The target was the divalent-cation tolerance protein CutA from Euryarchaeota.

Target sequence: MIIVYTTFPDWESAEKVVKTLLKERLIACANLREHRAFYWWEGKIEEDKEVGAILKTREDLWEELKERIKELHPYDVPAIIRIDVDDVNEDYLKWLIEETKK

Starting minibinder: GRFVSYRELSEEEKREFARELRGDREEARRLLRRIIESEDEAEFRRLKSELKRRMSDSPKAQYRAIARNIYRLKRSAVKEIAEDLLRVLDEQ

The predicted pose of the binder on its target:
Amino acid sequence: MIIVYTTFPDWESAEKVVKTLLKERLIACANLREHRAFYWWEGKIEEDKEVGAILKTREDLWEELKERIKELHPYDVPAIIRIDVDDVNEDYLKWLIEETKK
Amino acid sequence: GRFVSYRELSEEEKREFARELRGDREEARRLLRRIIESEDEAEFRRLKSELKRRMSDSPKAQYRAIARNIYRLKRSAVKEIAEDLLRVLDEQ
């Protein structure tokens, strides 16, 4: 399995995209949380509040999920970060595979 | 802290946000119309940069943050905001 991380400007945009990805069976699960983001912008460190999304899916869905997030995301250039998972408990993996069958 | 999304603004806050464009109201209206009508990507990016620049001196950190967010948005989302700002300007 893999985790895919991306961020949104608000709850509404995050929930809309995540619900679409779930309905399309591109992910099995999404964990949403608001957080403070610090980043460089035009020579200054800026601070904003965002919604982070931790998405869980099969490794073989990576390319399709990445392209679908690009299409759905409100940002022109969203961060879409893949995190490889070394190991996961077997029953959870079985559930994840089952929920990502189209 | 609040989210950096234009949609999170109240109607009163939207009027205040639009008022910071009002120092030159006719230019602000032309900018917003050009944003809505532009089909050229280079022109569209210049127009987004101009909108952001007009908001960069706002005394409110939230409005400066929303301007940064608008710059990051896809064309369709920016057009919706421009249409709403035109509505807000016309209601003043």

All structures and outcomes here were predicted by a model, and none was verified by experiment.

The first mutant changed two binder loop residues, valine 4 to threonine and lysine 74 to phenylalanine. Val4 had rested against target Asp48, while Lys74 had hydrogen-bonded to the backbone of target Lys70, Glu71, His73 and Pro74. The mutant ranked far lower than the start, with no reliable binding pose. Lysine suits the exposed carbonyls at a helix end, so losing that cap was a plausible cause.

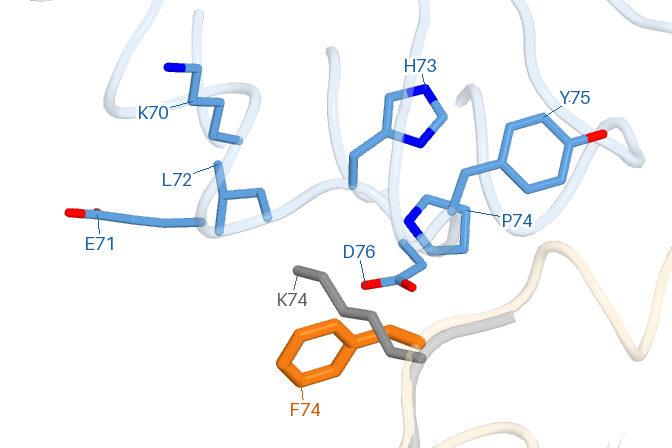
Lysine 74 (gray) to phenylalanine (orange), beside target residues Lys70 to Asp76 (blue). Here and below, any dashes link polar atoms that lie close in one sampled model; the text counts only contacts that most of the models share.

In the binder's N-terminal loop, phenylalanine 3 to isoleucine was paired with arginine 7 to isoleucine. Phe3 had nestled among target Asp10, Trp11, Glu34 and Lys49 to Val51, and Arg7 had formed a salt bridge with Glu12. The ranking hardly moved, and the start remained the working design. Ile3 made no lasting contact and Ile7 still touched Glu12; a new backbone hydrogen bond from binder Arg2 to target Lys49 may have compensated.

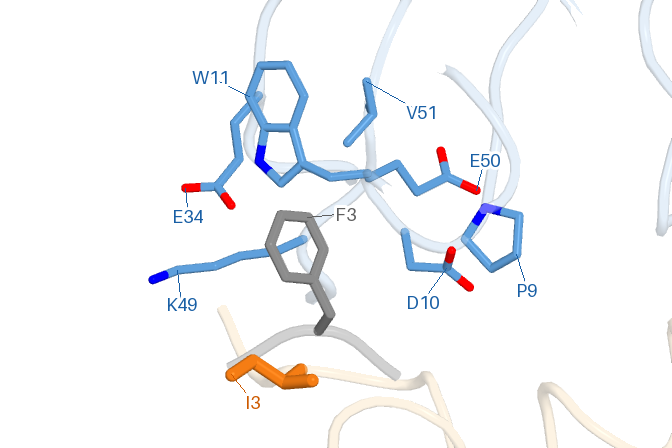
Phenylalanine 3 to isoleucine, near target Asp10, Trp11 and Val51.

Next came glutamate 8 to leucine in that loop and alanine 77 to valine in helix 5. Glu8 had sat near the likewise negative target Asp10, and Ala77 had no steady partner. This pair scored above the start and became the working design. Leu8 only grazed Asp10, while Val77 reached target Pro74. Relieved repulsion, added packing or both could account for the gain.

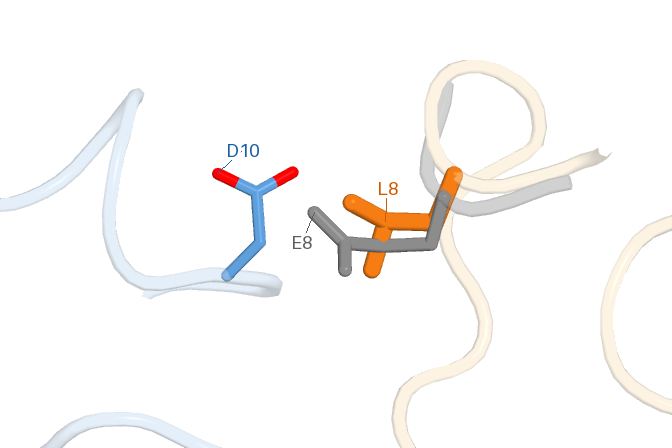
Glutamate 8 to leucine, beside target Asp10.

Valine 4 to leucine, arginine 68 to aspartate and lysine 74 to leucine followed. Val4 had touched target Asp48 and Lys74 had capped the target helix. Arg68, in helix 4, had lain against target Trp41 and formed salt bridges with Glu46 and Asp48. The result ranked far lower and could not be placed with confidence. An acid facing two acids and a missing cap probably both hurt.

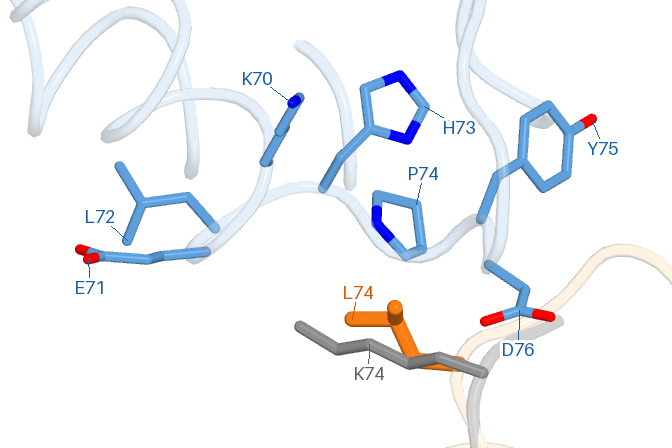
Lysine 74 to leucine, overlaid on the earlier pose, with target Lys70 to Asp76.

Arginine 68 to proline and lysine 74 to serine altered the same salt-bridging and capping residues. They scored far below the working design, leaving no dependable pose. Proline may have distorted helix 4, and serine was probably too short to replace the cap.

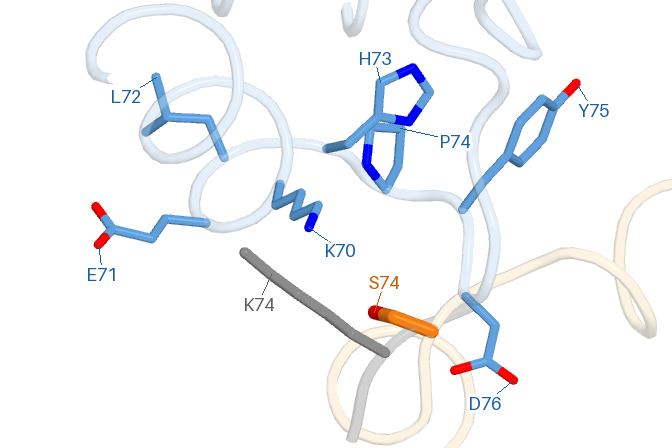
Lysine 74 to serine, near target Glu71, His73 and Pro74.

Another mutant combined arginine 45 to histidine, lysine 74 to arginine and valine 77 to leucine. Arg45, in helix 3, had no stable contact, Lys74 supplied the cap, and Val77 touched target Pro74. It ranked level with the working design and was not kept. His45 stayed unengaged, Leu77 still met Pro74, and Arg74 retained the hydrogen bonds to the target backbone, suggesting that another long, positive donor could serve.

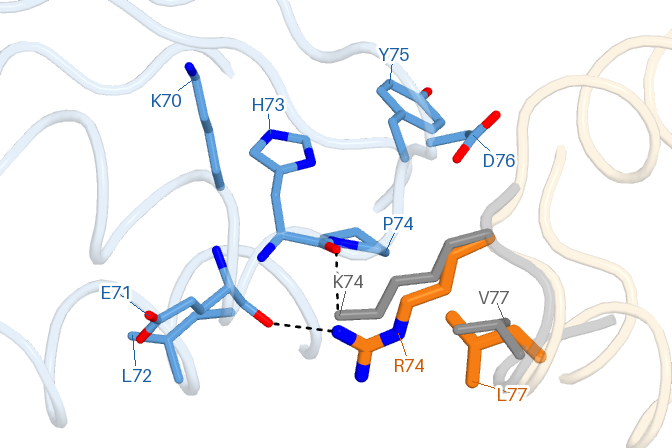
Lysine 74 to arginine and valine 77 to leucine, with target Glu71, His73 and Pro74.

Arginine 2 to lysine was then tried with lysine 74 to glutamate. Arg2 had paired its backbone with that of target Lys49, and Lys74 had donated to the Glu71 and His73 carbonyls. This mutant ranked far lower, and its pose was uncertain. Glutamate cannot donate those bonds and is repelled by a helix's negative end, making it the likelier culprit.

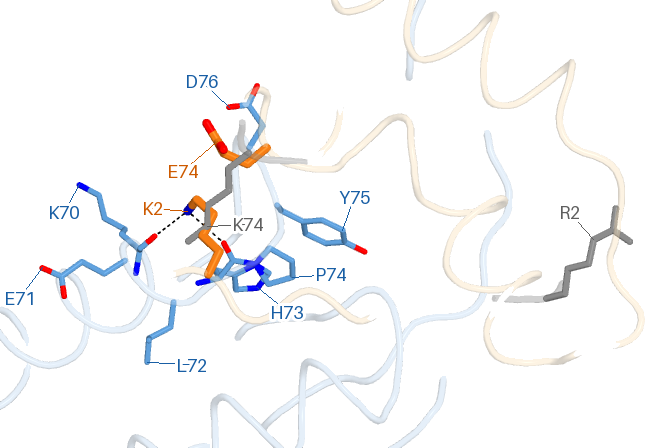
Lysine 74 to glutamate and arginine 2 to lysine, with target Lys70 to Asp76.

The next mutations were leucine 8 to phenylalanine, arginine 72 to proline and leucine 73 to isoleucine. Leu8 had brushed target Asp10, and Leu73 had covered Pro74 and Tyr75. Arg72, ending helix 4, had contacted target Trp41 and Tyr75, paired with Glu50 and shared a backbone hydrogen bond with Asp76. The combination scored far below the working design. No convincing complex emerged, perhaps because proline removed the salt bridge and constrained the backbone.

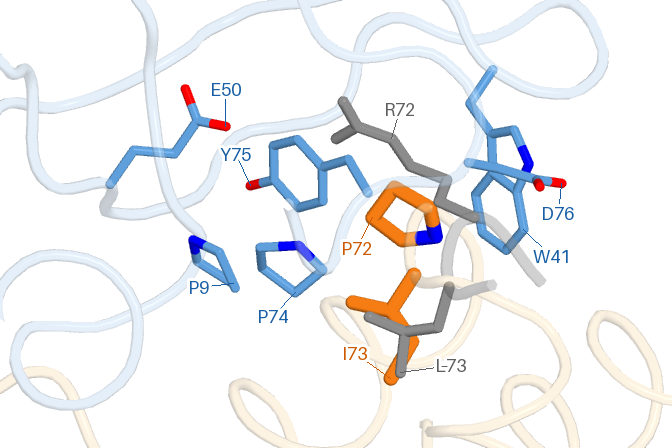
Arginine 72 to proline and leucine 73 to isoleucine, near target Trp41, Glu50 and Tyr75.

Arginine 68 to phenylalanine and arginine 72 to glutamine replaced the residues that had flanked target Trp41 and paired with Glu46, Asp48 and Glu50. The mutant ranked lower. Phe68 leaned on target Tyr39 and Trp41, and Gln72 kept Tyr75 and Asp76, but the salt bridges vanished and binder Tyr71 left Trp41. Aromatic packing apparently could not replace the charge pairing.

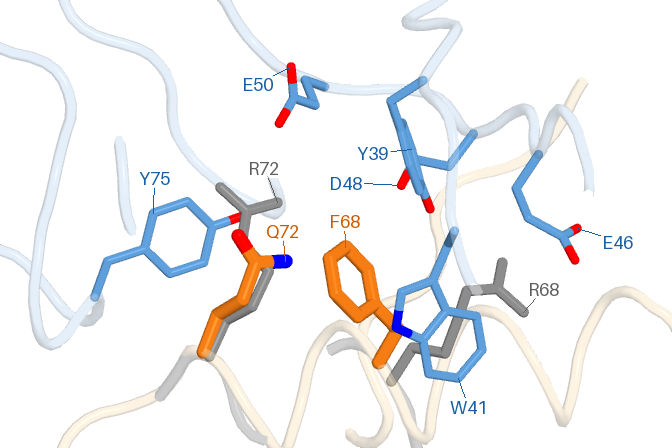
Arginine 68 to phenylalanine and arginine 72 to glutamine, around target Tyr39, Trp41 and Glu50.

Arginine 2 to lysine, phenylalanine 3 to arginine and alanine 28 to valine came together. Arg2 had held the target Lys49 backbone, Phe3 had occupied the Trp11 patch, and Ala28, in helix 2, had no regular contact. The ranking was essentially unchanged, so none was adopted. Lys2 added a bond to the target Glu47 backbone, and Val28 remained uninvolved. Arg3 paired with target Glu34 but approached Lys49, so attraction and repulsion may have offset each other.

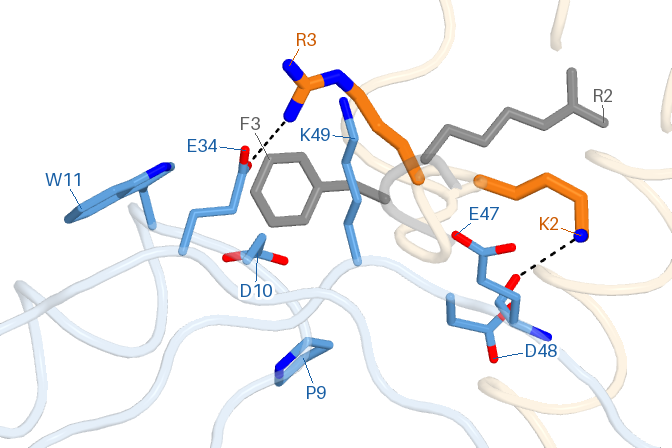
Phenylalanine 3 to arginine and arginine 2 to lysine, with target Glu34, Glu47 and Lys49.

Arginine 2 to lysine and phenylalanine 3 to arginine were also tested by themselves, at the same Lys49 and Trp11 sites on the target. Again they roughly tied with the working design, which stayed. Lys2 kept the backbone pairing and Arg3 found no steady partner, while binder Val4 and Arg7 gained packing on target Pro9 and Glu12. This loop seemed able to redistribute its contacts.

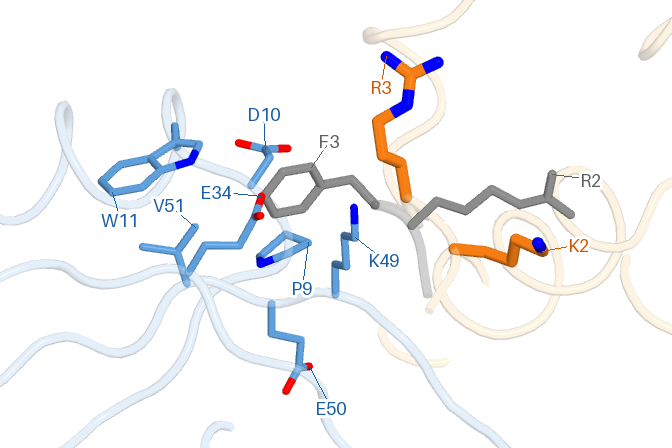
Phenylalanine 3 to arginine and arginine 2 to lysine, with target Pro9, Trp11 and Lys49.

Tyrosine 71 to methionine, arginine 72 to isoleucine and leucine 73 to lysine changed a stretch that had covered target Trp41, Pro74 and Tyr75 and paired with Glu50. It ranked far lower, without a trustworthy pose. Losing an aromatic ring and a salt bridge while putting charge on a nonpolar patch was probably too much at once.

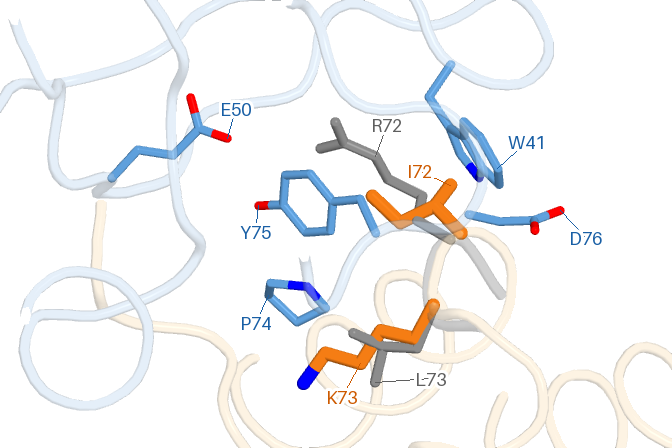
Arginine 72 to isoleucine and leucine 73 to lysine, near target Trp41, Pro74 and Tyr75.

Also in helix 4, arginine 68 to glycine accompanied asparagine 69 to serine. Arg68 had engaged target Trp41, Glu46 and Asp48, and Asn69 had hydrogen-bonded to Tyr75. The pair scored below the working design. Neither replacement kept a steady contact, presumably for lack of reach.

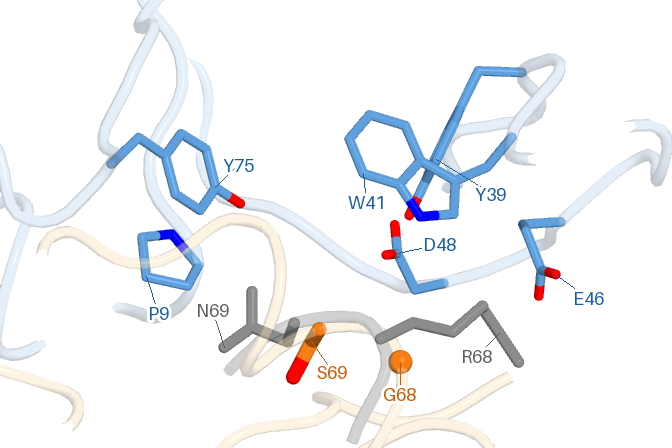
Arginine 68 to glycine and asparagine 69 to serine, with target Trp41, Glu46 and Tyr75.

Valine 4 to histidine, arginine 68 to histidine and arginine 72 to isoleucine replaced a contact with target Asp48 and both salt-bridging arginines around Trp41. This mutant ranked lower. His4 hydrogen-bonded to target Asp48, His68 did so to Tyr39 and Trp41, and Ile72 preserved the packing and backbone bond. These apparently did not make up for the lost salt bridges and binder Asn69's lost bond to Tyr75.

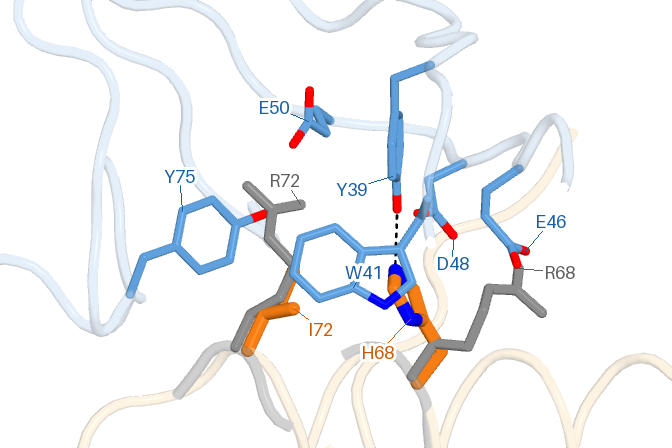
Arginine 68 to histidine and arginine 72 to isoleucine, around target Tyr39, Trp41 and Tyr75.

Asparagine 69 to glutamine, alone, lengthened the side chain that had bonded to target Tyr75. It ranked about even and was set aside. Gln69 lay against target Pro9 instead, seemingly a fair exchange.

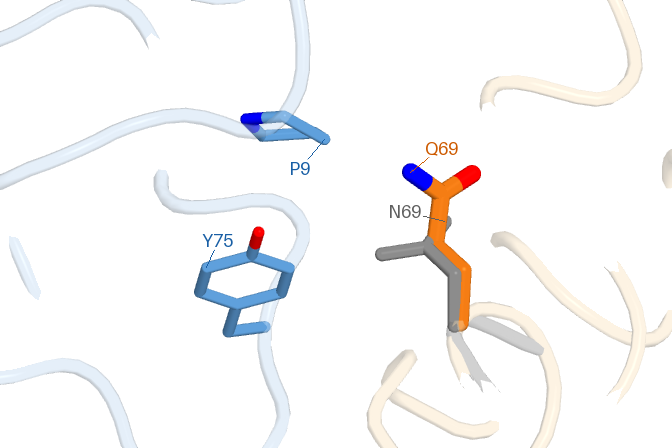
Asparagine 69 to glutamine, with target Pro9 and Tyr75.

Asparagine 69 to glutamine then returned with phenylalanine 3 to leucine and leucine 8 to tyrosine. The old residues had, respectively, bonded to target Tyr75, filled the Trp11 patch and skimmed Asp10. The mutant ranked higher and became the working design. Leu3 kept most of the patch, and Gln69 made only glancing contacts. Tyr8 settled against target Asp10 and Glu12, hydrogen-bonding to Glu12 and the Trp11 backbone. That offered a plausible explanation, although the tyrosine was never tested alone.

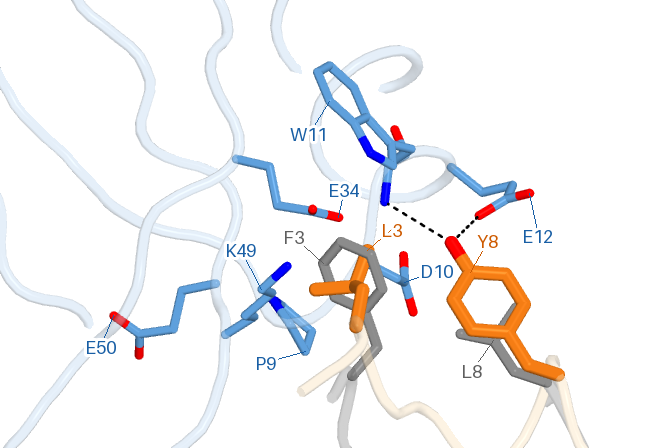
Phenylalanine 3 to leucine and leucine 8 to tyrosine, near target Asp10, Trp11 and Glu12.

Leucine 73 to phenylalanine changed the loop residue lying on target Pro74 and Tyr75. It scored above the working design and was carried forward. Phe73 kept both partners and also reached target Pro9, so the larger ring probably filled this nonpolar surface better. Nearby, binder Arg72 regained target Trp41, and Lys74 regained its bond to the target Lys70 backbone.

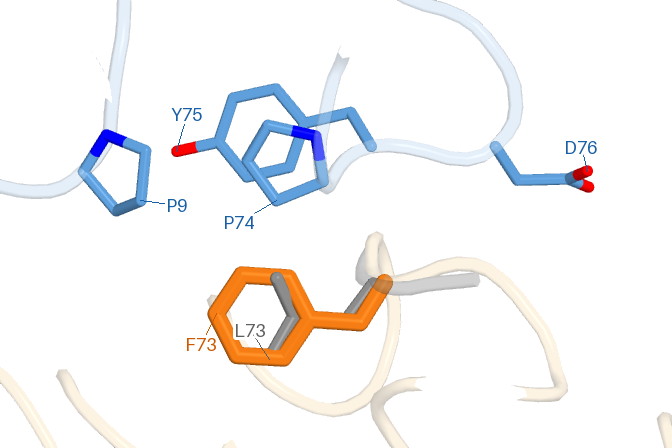
Leucine 73 to phenylalanine, with target Pro9, Pro74 and Tyr75.

Arginine 68 to phenylalanine was next paired with tyrosine 71 to histidine. Both old residues had touched target Trp41, and Arg68 had also engaged Tyr39, Glu46 and Asp48. The mutant ranked far lower. Both replacements still met Trp41, but the polar contacts of position 68 disappeared and binder Arg72 slipped off Trp41. Lost charge pairing likely contributed, though the histidine's share could not be separated.

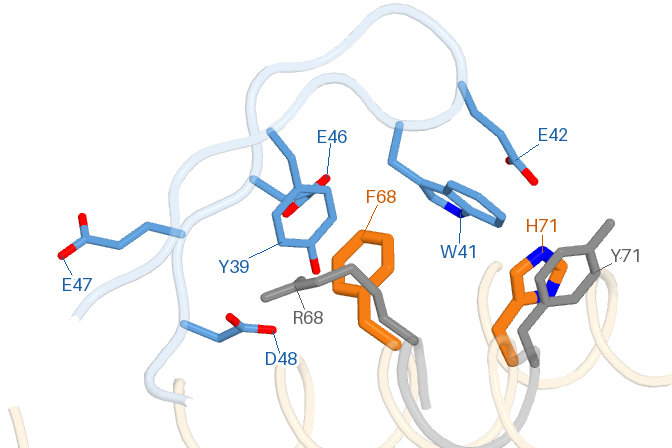
Arginine 68 to phenylalanine and tyrosine 71 to histidine, around target Trp41, Glu46 and Asp48.

The best design overall carried Leu3, Tyr8, Gln69, Phe73 and Val77. It ranked far higher than the start, and its interface was predicted with confidence.

Final sequence: GRLVSYRYLSEEEKREFARELRGDREEARRLLRRIIESEDEAEFRRLKSELKRRMSDSPKAQYRAIARQIYRFKRSVVKEIAEDLLRVLDEQ

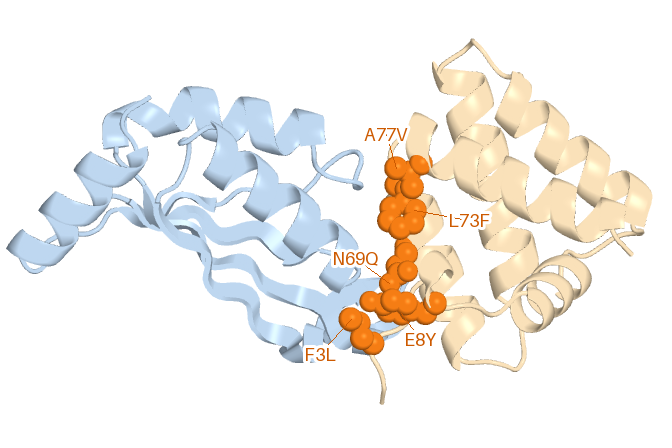
The final complex, with the target pale blue, the binder pale orange and the changed side chains as orange spheres.

The predictions favored a binder anchored by helix 4 and the following loop. That meant arginines at 68 and 72 to meet target Glu46, Asp48 and Glu50, with binder Tyr71 joining them on Trp41. Position 73 did best with phenylalanine over target Pro9, Pro74 and Tyr75, and position 74 with lysine or arginine to cap the target helix. Valine or leucine at 77 added packing on Pro74.

Binder positions 2, 3 and 69 were more forgiving, and the higher-ranking designs had an uncharged residue at 8, facing target Asp10. The changes to avoid, though all were tested in combinations, were removing the positive charge at 68, 72 or 74 and putting proline into helix 4.